Interviewer: The target is a bacterial DUF1844 domain-containing protein: MSSGDEKRGETFVMRGEARSASEESISFSTFIVGLGTAVLIHLGGAPNPETGQTEKDLPLARQNLDLLSMLRAKTRGNLTAEEEKLFDGLLADLRLRYVEATKR

The starting antibody Fv, numbered sequentially along each chain, is: VH: QVQLVQSGAEVKKPGASVKVSCKASGYNFNIYAINWVRQATGQGLEWMGWMLPVNGYRGYAQKFQGRVTMTRNTSISTAYMELSSLRSEDTAVYYCARPARPIPGHRDQSLDVWGQGTTVTVSS VL: QSVLTQPPSVSAAPGQKVTISCSGSSSNIGKADVYWYQQLPGTAPKLLIYSNNKRPSGIPDRFSGSKSGTSATLGITGLQTGDEADYYCGTTDTSKFSIPVFGGGTKLTVL

A model of the two together, with the target as the first chain:
Amino acid sequence: MSSGDEKRGETFVMRGEARSASEESISFSTFIVGLGTAVLIHLGGAPNPETGQTEKDLPLARQNLDLLSMLRAKTRGNLTAEEEKLFDGLLADLRLRYVEATKR
Amino acid sequence: QVQLVQSGAEVKKPGASVKVSCKASGYNFNIYAINWVRQATGQGLEWMGWMLPVNGYRGYAQKFQGRVTMTRNTSISTAYMELSSLRSEDTAVYYCARPARPIPGHRDQSLDVWGQGTTVTVSS
Amino acid sequence: QSVLTQPPSVSAAPGQKVTISCSGSSSNIGKADVYWYQQLPGTAPKLLIYSNNKRPSGIPDRFSGSKSGTSATLGITGLQTGDEADYYCGTTDTSKFSIPVFGGGTKLTVL
């Protein structure tokens, strides 16, 4: 750890608010919700924010859903009750969306 | 206490744009979508779209595609809806609303917290 | 042209019971939860019923909801003059993008 790097970071334009560091630090809940939207986009349920276009890529949706499932397993025993409820609800919802998206 | 507080009334001419703000407090702004719903005088509710603050992902109703932009500034917990190329038919009260669930639920899109509404009047 | 069909108006006397219907389809009410909103004159909508039949905190039990097949019903007993409002049903269209849809609204008059 280098205090010099922190001082340089402190001297850039965005002092005090440090939105990039302290206020914008990702909570675990924010992180998994963000990952969940990747699944939603690849299911065709929301437009890609870069292009504005809706696209459907079921293999990539499945890959991201599997990533979330792996994270759920790896975090067992280390989540707050609120985080567990959120994660379990998110996974259940995205799995239902995946199943619906695989139907014609 | 969970609240959504909107910017004040606007009067605009046809062809102009309007940008309505919606400041959230009392909850984790990043993980709950903000929906925008409008209501013309004496008319029903019309869903315009949603935006998720954590990453700016959004979906717009087809009717507004190309005229609406939904954005946010997460550092001040504020969402924005901008509607361009205004017409007299766009005269309405515009609401922001938060769903009960993070990310729009596949089978649950209930909107449990509403802003007070912003009246936009479009007149020549 | 609302996706969900509601009667445009209903009326009943104070103390009586009224029901408001909401008719949809297999892709919305048939698969998704129904919600009801109360909109008092000059105010924002307020969530009155969620998950078909559950009340948020602070909503009295004289408000009830039910769902059968592709239709839903809001029941209000012990009508009060303060119940005069527009009532909207809502649900989710699960067919493609899980978007919210609303009924056209029902004006309740308490006479």

All structures and binding outcomes here are computed predictions, not assay measurements.

In which direction do VH I103F and H106Y push binding?

Designer: Sharply upward, in the prediction, so this design becomes the reference. In CDR-H3, Phe103 keeps isoleucine's contacts with target Val33, Gly36, Leu40 and Leu90 and adds Thr37 and Leu94, probably filling that largely hydrophobic patch better. VH Tyr106 stays against target Leu96 and Arg97, trading Glu100 for Asp93. Neither mutation can be credited alone.

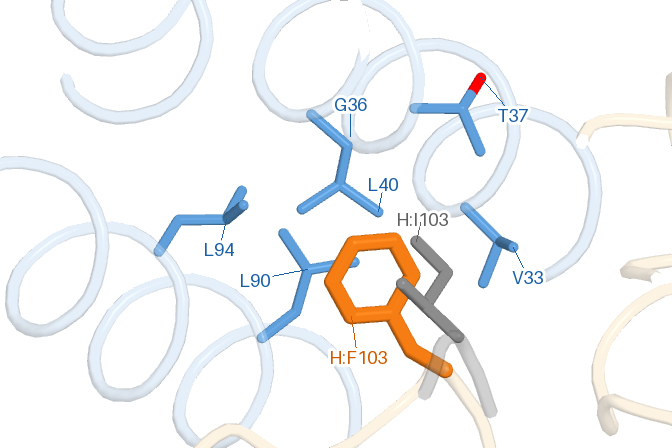
VH I103F, old side chain gray and new orange, with target Val33, Thr37, Leu40, Leu90 and Leu94 in blue. Dashes in these pictures mark polar contacts in a single prediction; only those that persist from model to model count as bonds in the text.

Interviewer: Would VH Y106L with VL T94I leave binding unaffected?

Designer: No, predicted binding drops steeply. VH Leu106 still touches target Leu96 and Arg97, and VL Ile94 reaches target Glu100. However, the binder shifts, and VL Lys31 loses its salt bridge to that glutamate.

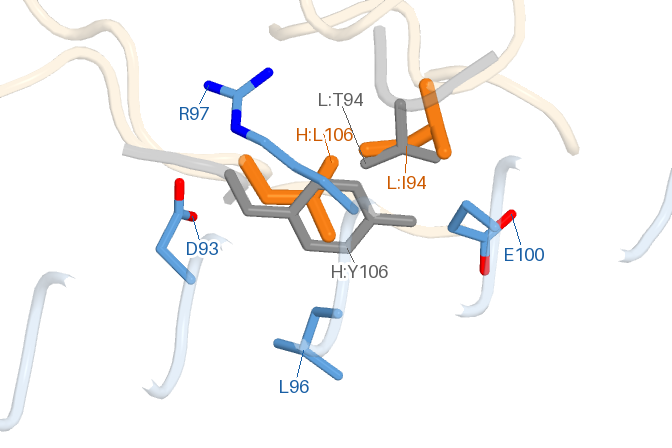
VH Y106L and VL T94I with target Asp93, Leu96, Arg97 and Glu100.

Interviewer: With VH N55K and Y106L, does the binder become less sticky?

Designer: Yes, it is predicted to be far less sticky. In CDR-H2, Lys55 gives up asparagine's hydrogen bond to target Thr37, while VH Leu106 no longer rests against target Asp93. The VL Lys31 salt bridge disappears again.

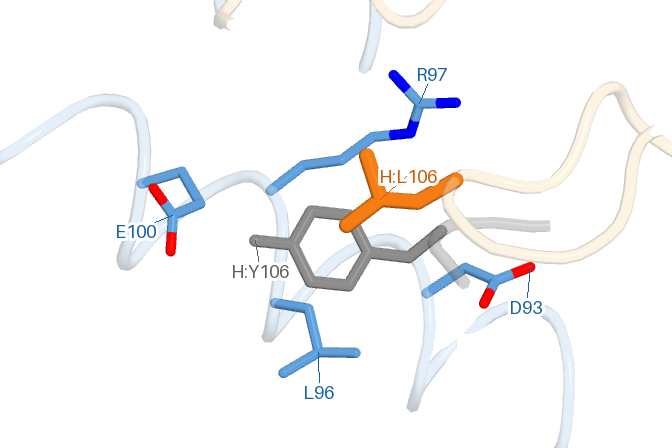
VH Y106L with target Asp93, Leu96, Arg97 and Glu100.

Interviewer: Do VH L52F and P102R make a better or a worse binder?

Designer: A worse one, as modelled. VH Arg102 adds a salt bridge to target Glu82, and VH Phe52 meets target Thr37 and Leu40 instead of Val33. But VH Asn30 and Ile31 lose their hold on target Thr30, and Ile31 on target Val33, which may outweigh the gains.

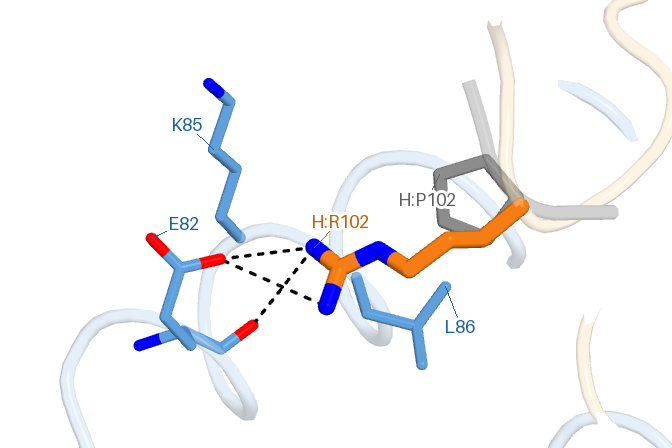
VH P102R with target Glu82, Lys85 and Leu86.

Interviewer: Do VH N55D and F103T make it a weaker binder?

Designer: Yes, much weaker in the prediction. Small, polar VH Thr103 only grazes target Val33, vacating the patch the ring covers, and VH Asp55 lacks the hydrogen bond to target Thr37. The binder also changes position.

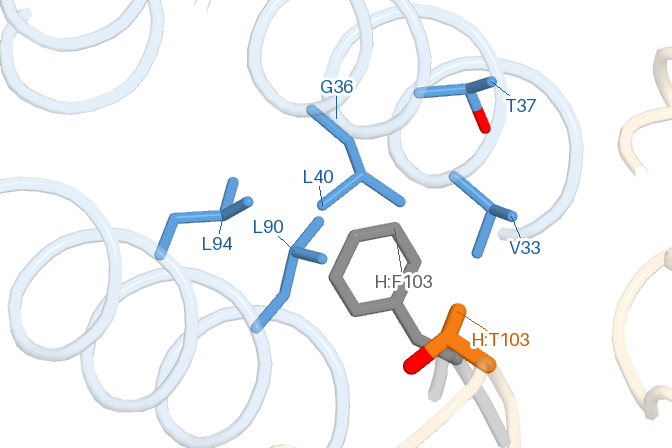
VH F103T with target Val33, Leu40, Leu90 and Leu94.

Interviewer: Which way do VH N30R and Y106F move binding?

Designer: Downward, as computed. VH Arg30 touches target Thr30, as asparagine does. VH Phe106 keeps target Leu96 and Arg97 but exchanges Asp93 for Glu100. Tyrosine's hydroxyl may suit this charged surface, though the arginine could also be responsible.

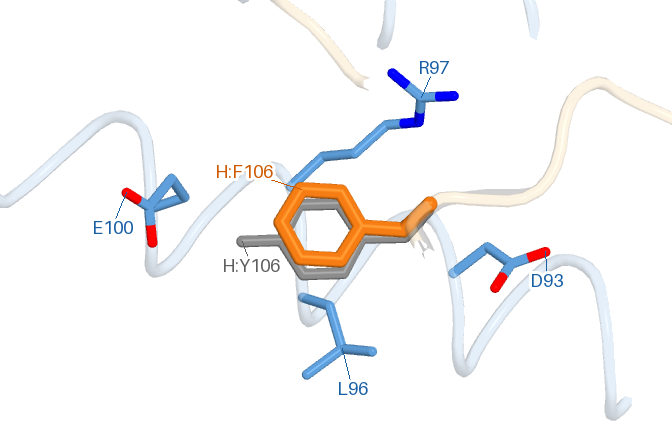
VH Y106F with target Asp93, Leu96, Arg97 and Glu100.

Interviewer: Is binding unaffected by VH I31L and Y106L?

Designer: No, it is expected to fall sharply. No reliable complex emerges, so contacts cannot explain it. Still, all three designs with VH Leu106 fare much worse, suggesting that leucine replaces tyrosine poorly.

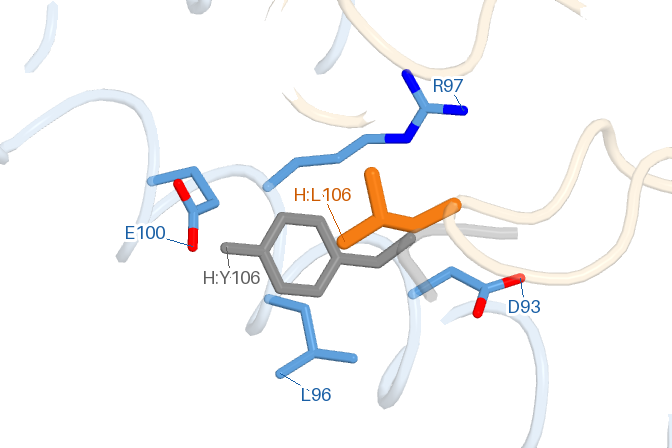
VH Y106L with target Asp93, Leu96, Arg97 and Glu100.

Interviewer: Is the binder less sticky with VH V54H and F103E?

Designer: Yes, far less, by prediction, and its placement is too uncertain to read contacts. A plausible cause is the cost of burying charged VH Glu103 among the target's leucines.

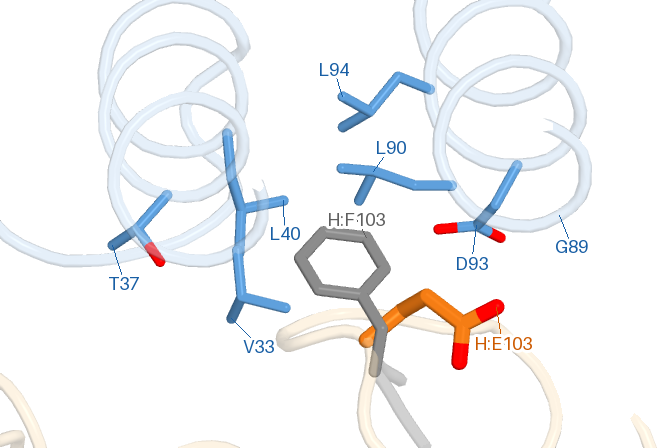
VH F103E with target Leu40, Leu90, Asp93 and Leu94.

Interviewer: Is the binder better or worse with VH N30D and F103P?

Designer: Far worse, as computed, again without a trustworthy structure. VH Pro103 removes the aromatic ring and constrains the loop's backbone. Either could hurt, but the aspartate's share is unknown.

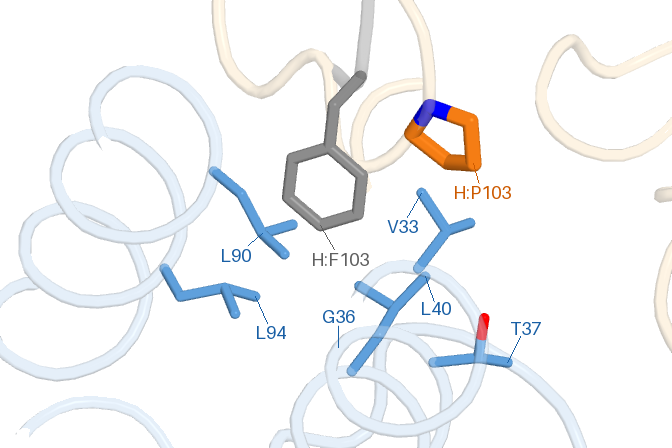
VH F103P with target Val33, Leu40, Leu90 and Leu94.

Interviewer: Do VH N55K and G105R weaken binding?

Designer: No, predicted binding is stronger, and both mutations join the reference. VH Arg105 lays a side chain against target Asp93, where glycine offers none, and its positive charge may suit that acidic spot. VH Tyr106 gains a backbone hydrogen bond with the same aspartate, and VH Arg107 gains contact with target Leu96 and a salt bridge to Glu100. VH Lys55, meanwhile, only brushes target Thr37, losing the hydrogen bond.

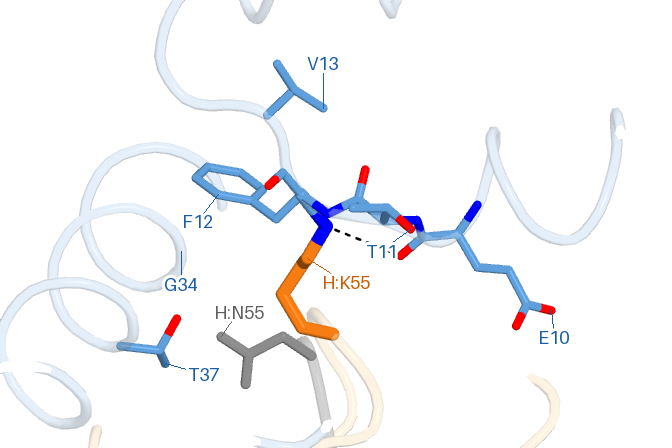
VH N55K with target Gly34, Thr37 and Glu10 through Val13.

Interviewer: In which direction do VH N30T and V54Q push binding?

Designer: Downward, in the prediction, although the new VH threonine hydrogen-bonds to target Thr30. VH Gln54 keeps target Thr30 but loses Gly34. Compact valine may fit better against the helix where glycine leaves it exposed.

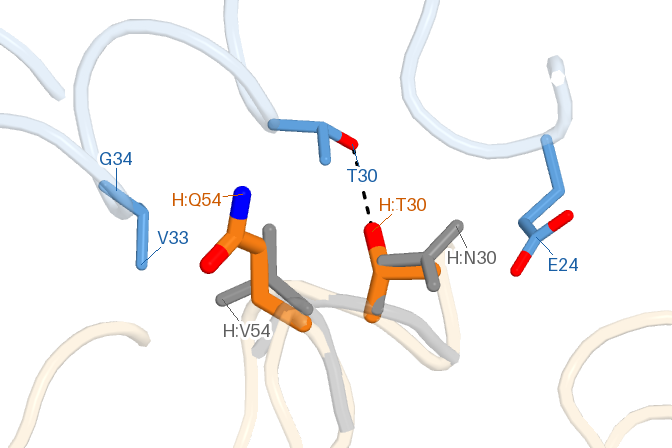
VH V54Q and N30T with target Thr30, Val33 and Gly34.

Interviewer: Would VH I31L and R105S leave binding as it is?

Designer: No, modelled binding drops greatly. In CDR-H1, Leu31 retains target Ser29 and Val33 but loses Thr30, perhaps because it branches differently from isoleucine. VH Asn28 also loses its hydrogen bond to that threonine. VH Ser105 hydrogen-bonds to target Asp93, but the VH Arg107 salt bridge goes.

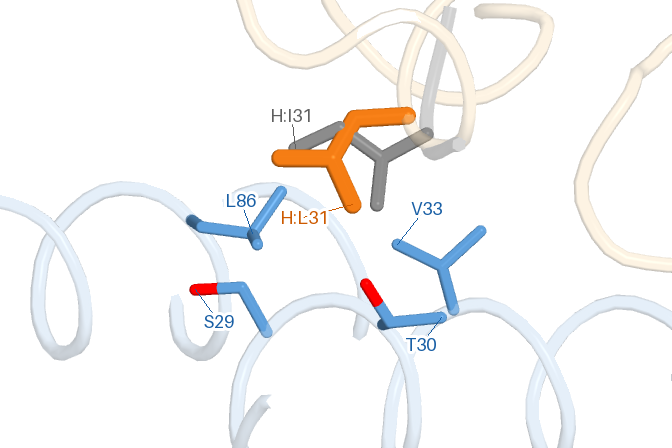
VH I31L with target Ser29, Thr30, Val33 and Leu86.

Interviewer: Do VH F103V and VL S98E make the binder less sticky?

Designer: Yes, less sticky, as computed. VL Glu98 gains a salt bridge to target Arg97 and a backbone hydrogen bond with Gly45. But VH Val103 reaches only target Leu90, losing Gly36, Thr37, Leu40 and Leu94. That patch seems to need bulk as well as hydrophobicity.

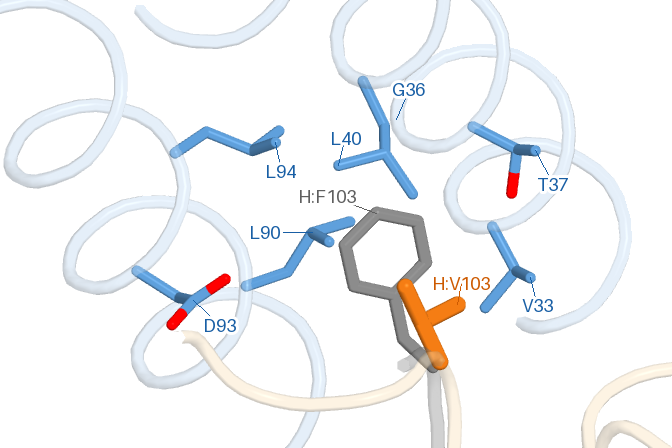
VH F103V with target Gly36, Thr37, Leu40, Leu90 and Leu94.

Interviewer: Do VH W50V and V54W give a better or a worse binder?

Designer: A worse one, by prediction. VH Val50 loses tryptophan's faint contact with target Ala46. VH Trp54, like glutamine before it, touches target Thr30 but not Gly34, again suggesting that a small side chain fits there.

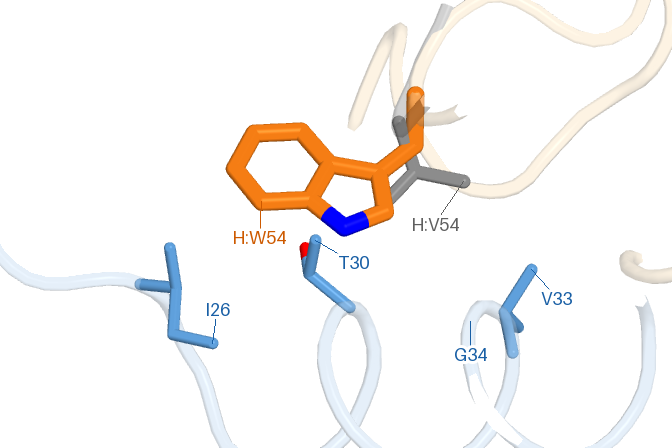
VH V54W with target Ile26, Thr30, Val33 and Gly34.

Interviewer: Is the binder weaker with VH I31F and VL F97K?

Designer: Yes, it is predicted to be much weaker, with no dependable structure to show why. In the reference, VH Ile31 sits against target Ser29, Thr30 and Val33, and VL Phe97 against target Ala46 and Pro47. A ring might crowd the first site, and a charge might suit the second poorly.

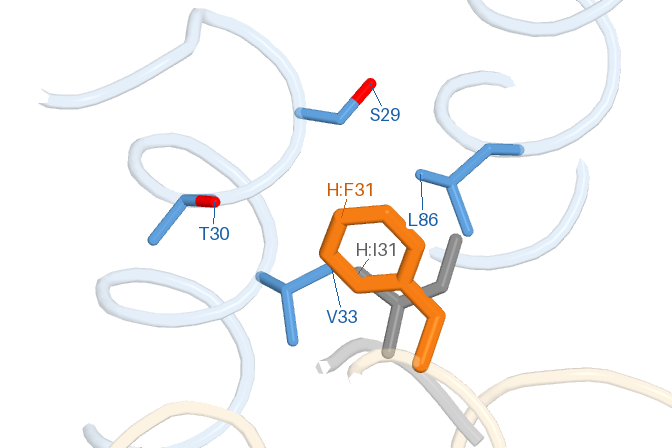
VH I31F with target Ser29, Thr30, Val33 and Leu86.

Interviewer: Where do VH K55N and VL K96G push binding?

Designer: Nowhere much; predicted binding stays about level, and the reference stands. VH Asn55 recovers its hydrogen bond to target Thr37, while VL Gly96 sheds glancing contacts around target Gly45. Unless those effects cancel, this hints that the earlier gain owes more to VH Arg105 than to Lys55.

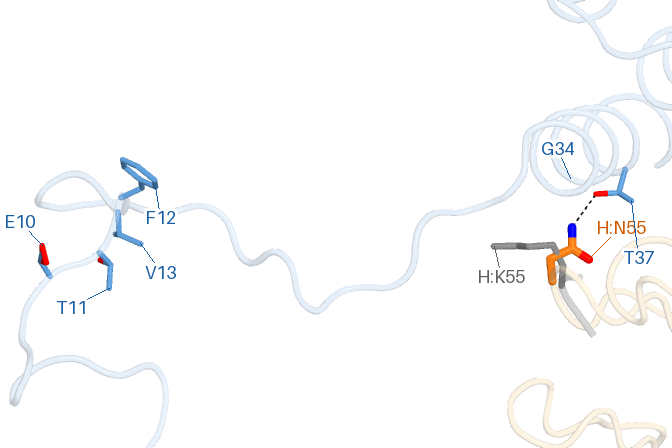
VH K55N with target Gly34, Thr37 and Glu10 through Val13.

Interviewer: Would VH P104I and VL T94I leave binding unaffected?

Designer: No, predicted binding rises, and both mutations are kept. VH Ile104 preserves the backbone hydrogen bond to target Arg97 and adds hydrophobic contact with Leu40. The gain comes although VH Arg107 and VL Lys31 lose their salt bridges to target Glu100. VL Ile94 makes no consistent contact, so VH Ile104 is the likelier contributor, but neither is tried alone here.

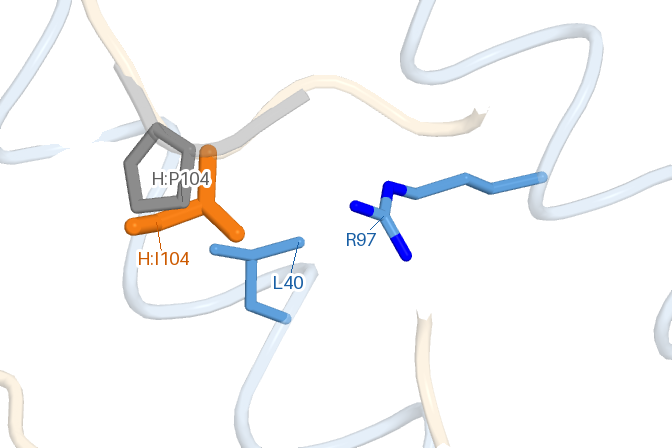
VH P104I with target Leu40 and Arg97.

Interviewer: Which design is best overall?

Designer: That last one, predicted to bind far better than the start, with a confidently modelled interface. It carries VH N55K, I103F, P104I, G105R and H106Y, plus VL T94I: VH: QVQLVQSGAEVKKPGASVKVSCKASGYNFNIYAINWVRQATGQGLEWMGWMLPVKGYRGYAQKFQGRVTMTRNTSISTAYMELSSLRSEDTAVYYCARPARPFIRYRDQSLDVWGQGTTVTVSS VL: QSVLTQPPSVSAAPGQKVTISCSGSSSNIGKADVYWYQQLPGTAPKLLIYSNNKRPSGIPDRFSGSKSGTSATLGITGLQTGDEADYYCGTTDISKFSIPVFGGGTKLTVL

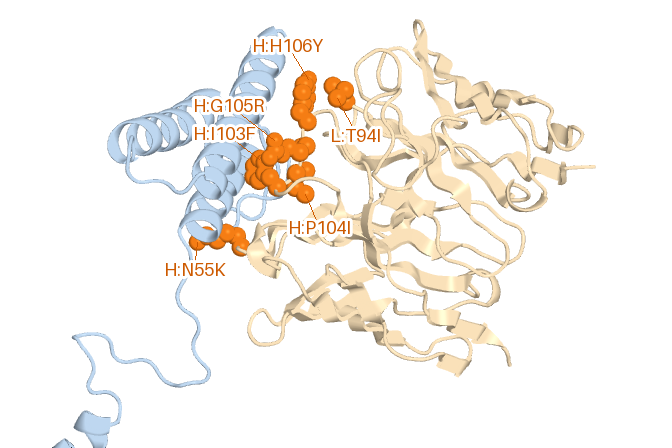
The final complex, target pale blue and binder pale orange, with side chains that differ from the start as orange spheres.

Interviewer: What does this target want from a binder?

Designer: The predictions favor a hydrophobic center in CDR-H3: a large aromatic at VH 103 against target Leu40, Leu90 and Leu94, with isoleucine beside it at 104. Along the target's charged stretch from Asp93 to Glu100, they favor VH Arg105 and Tyr106. Around target Thr30 to Gly34, they favor compact, branched VH Ile31 and Val54. Aromatic VH Tyr57 and VL Phe97 cover the region near target Gly45, while VH 55 appears to accept asparagine or lysine.

Because the mutations come in pairs, each preference is an inference. The predictions argue against small, polar or charged residues or proline at VH 103, leucine at 106, leucine or phenylalanine at 31, and larger side chains at 54. They also disfavor gaining a salt bridge at the expense of close hydrophobic packing.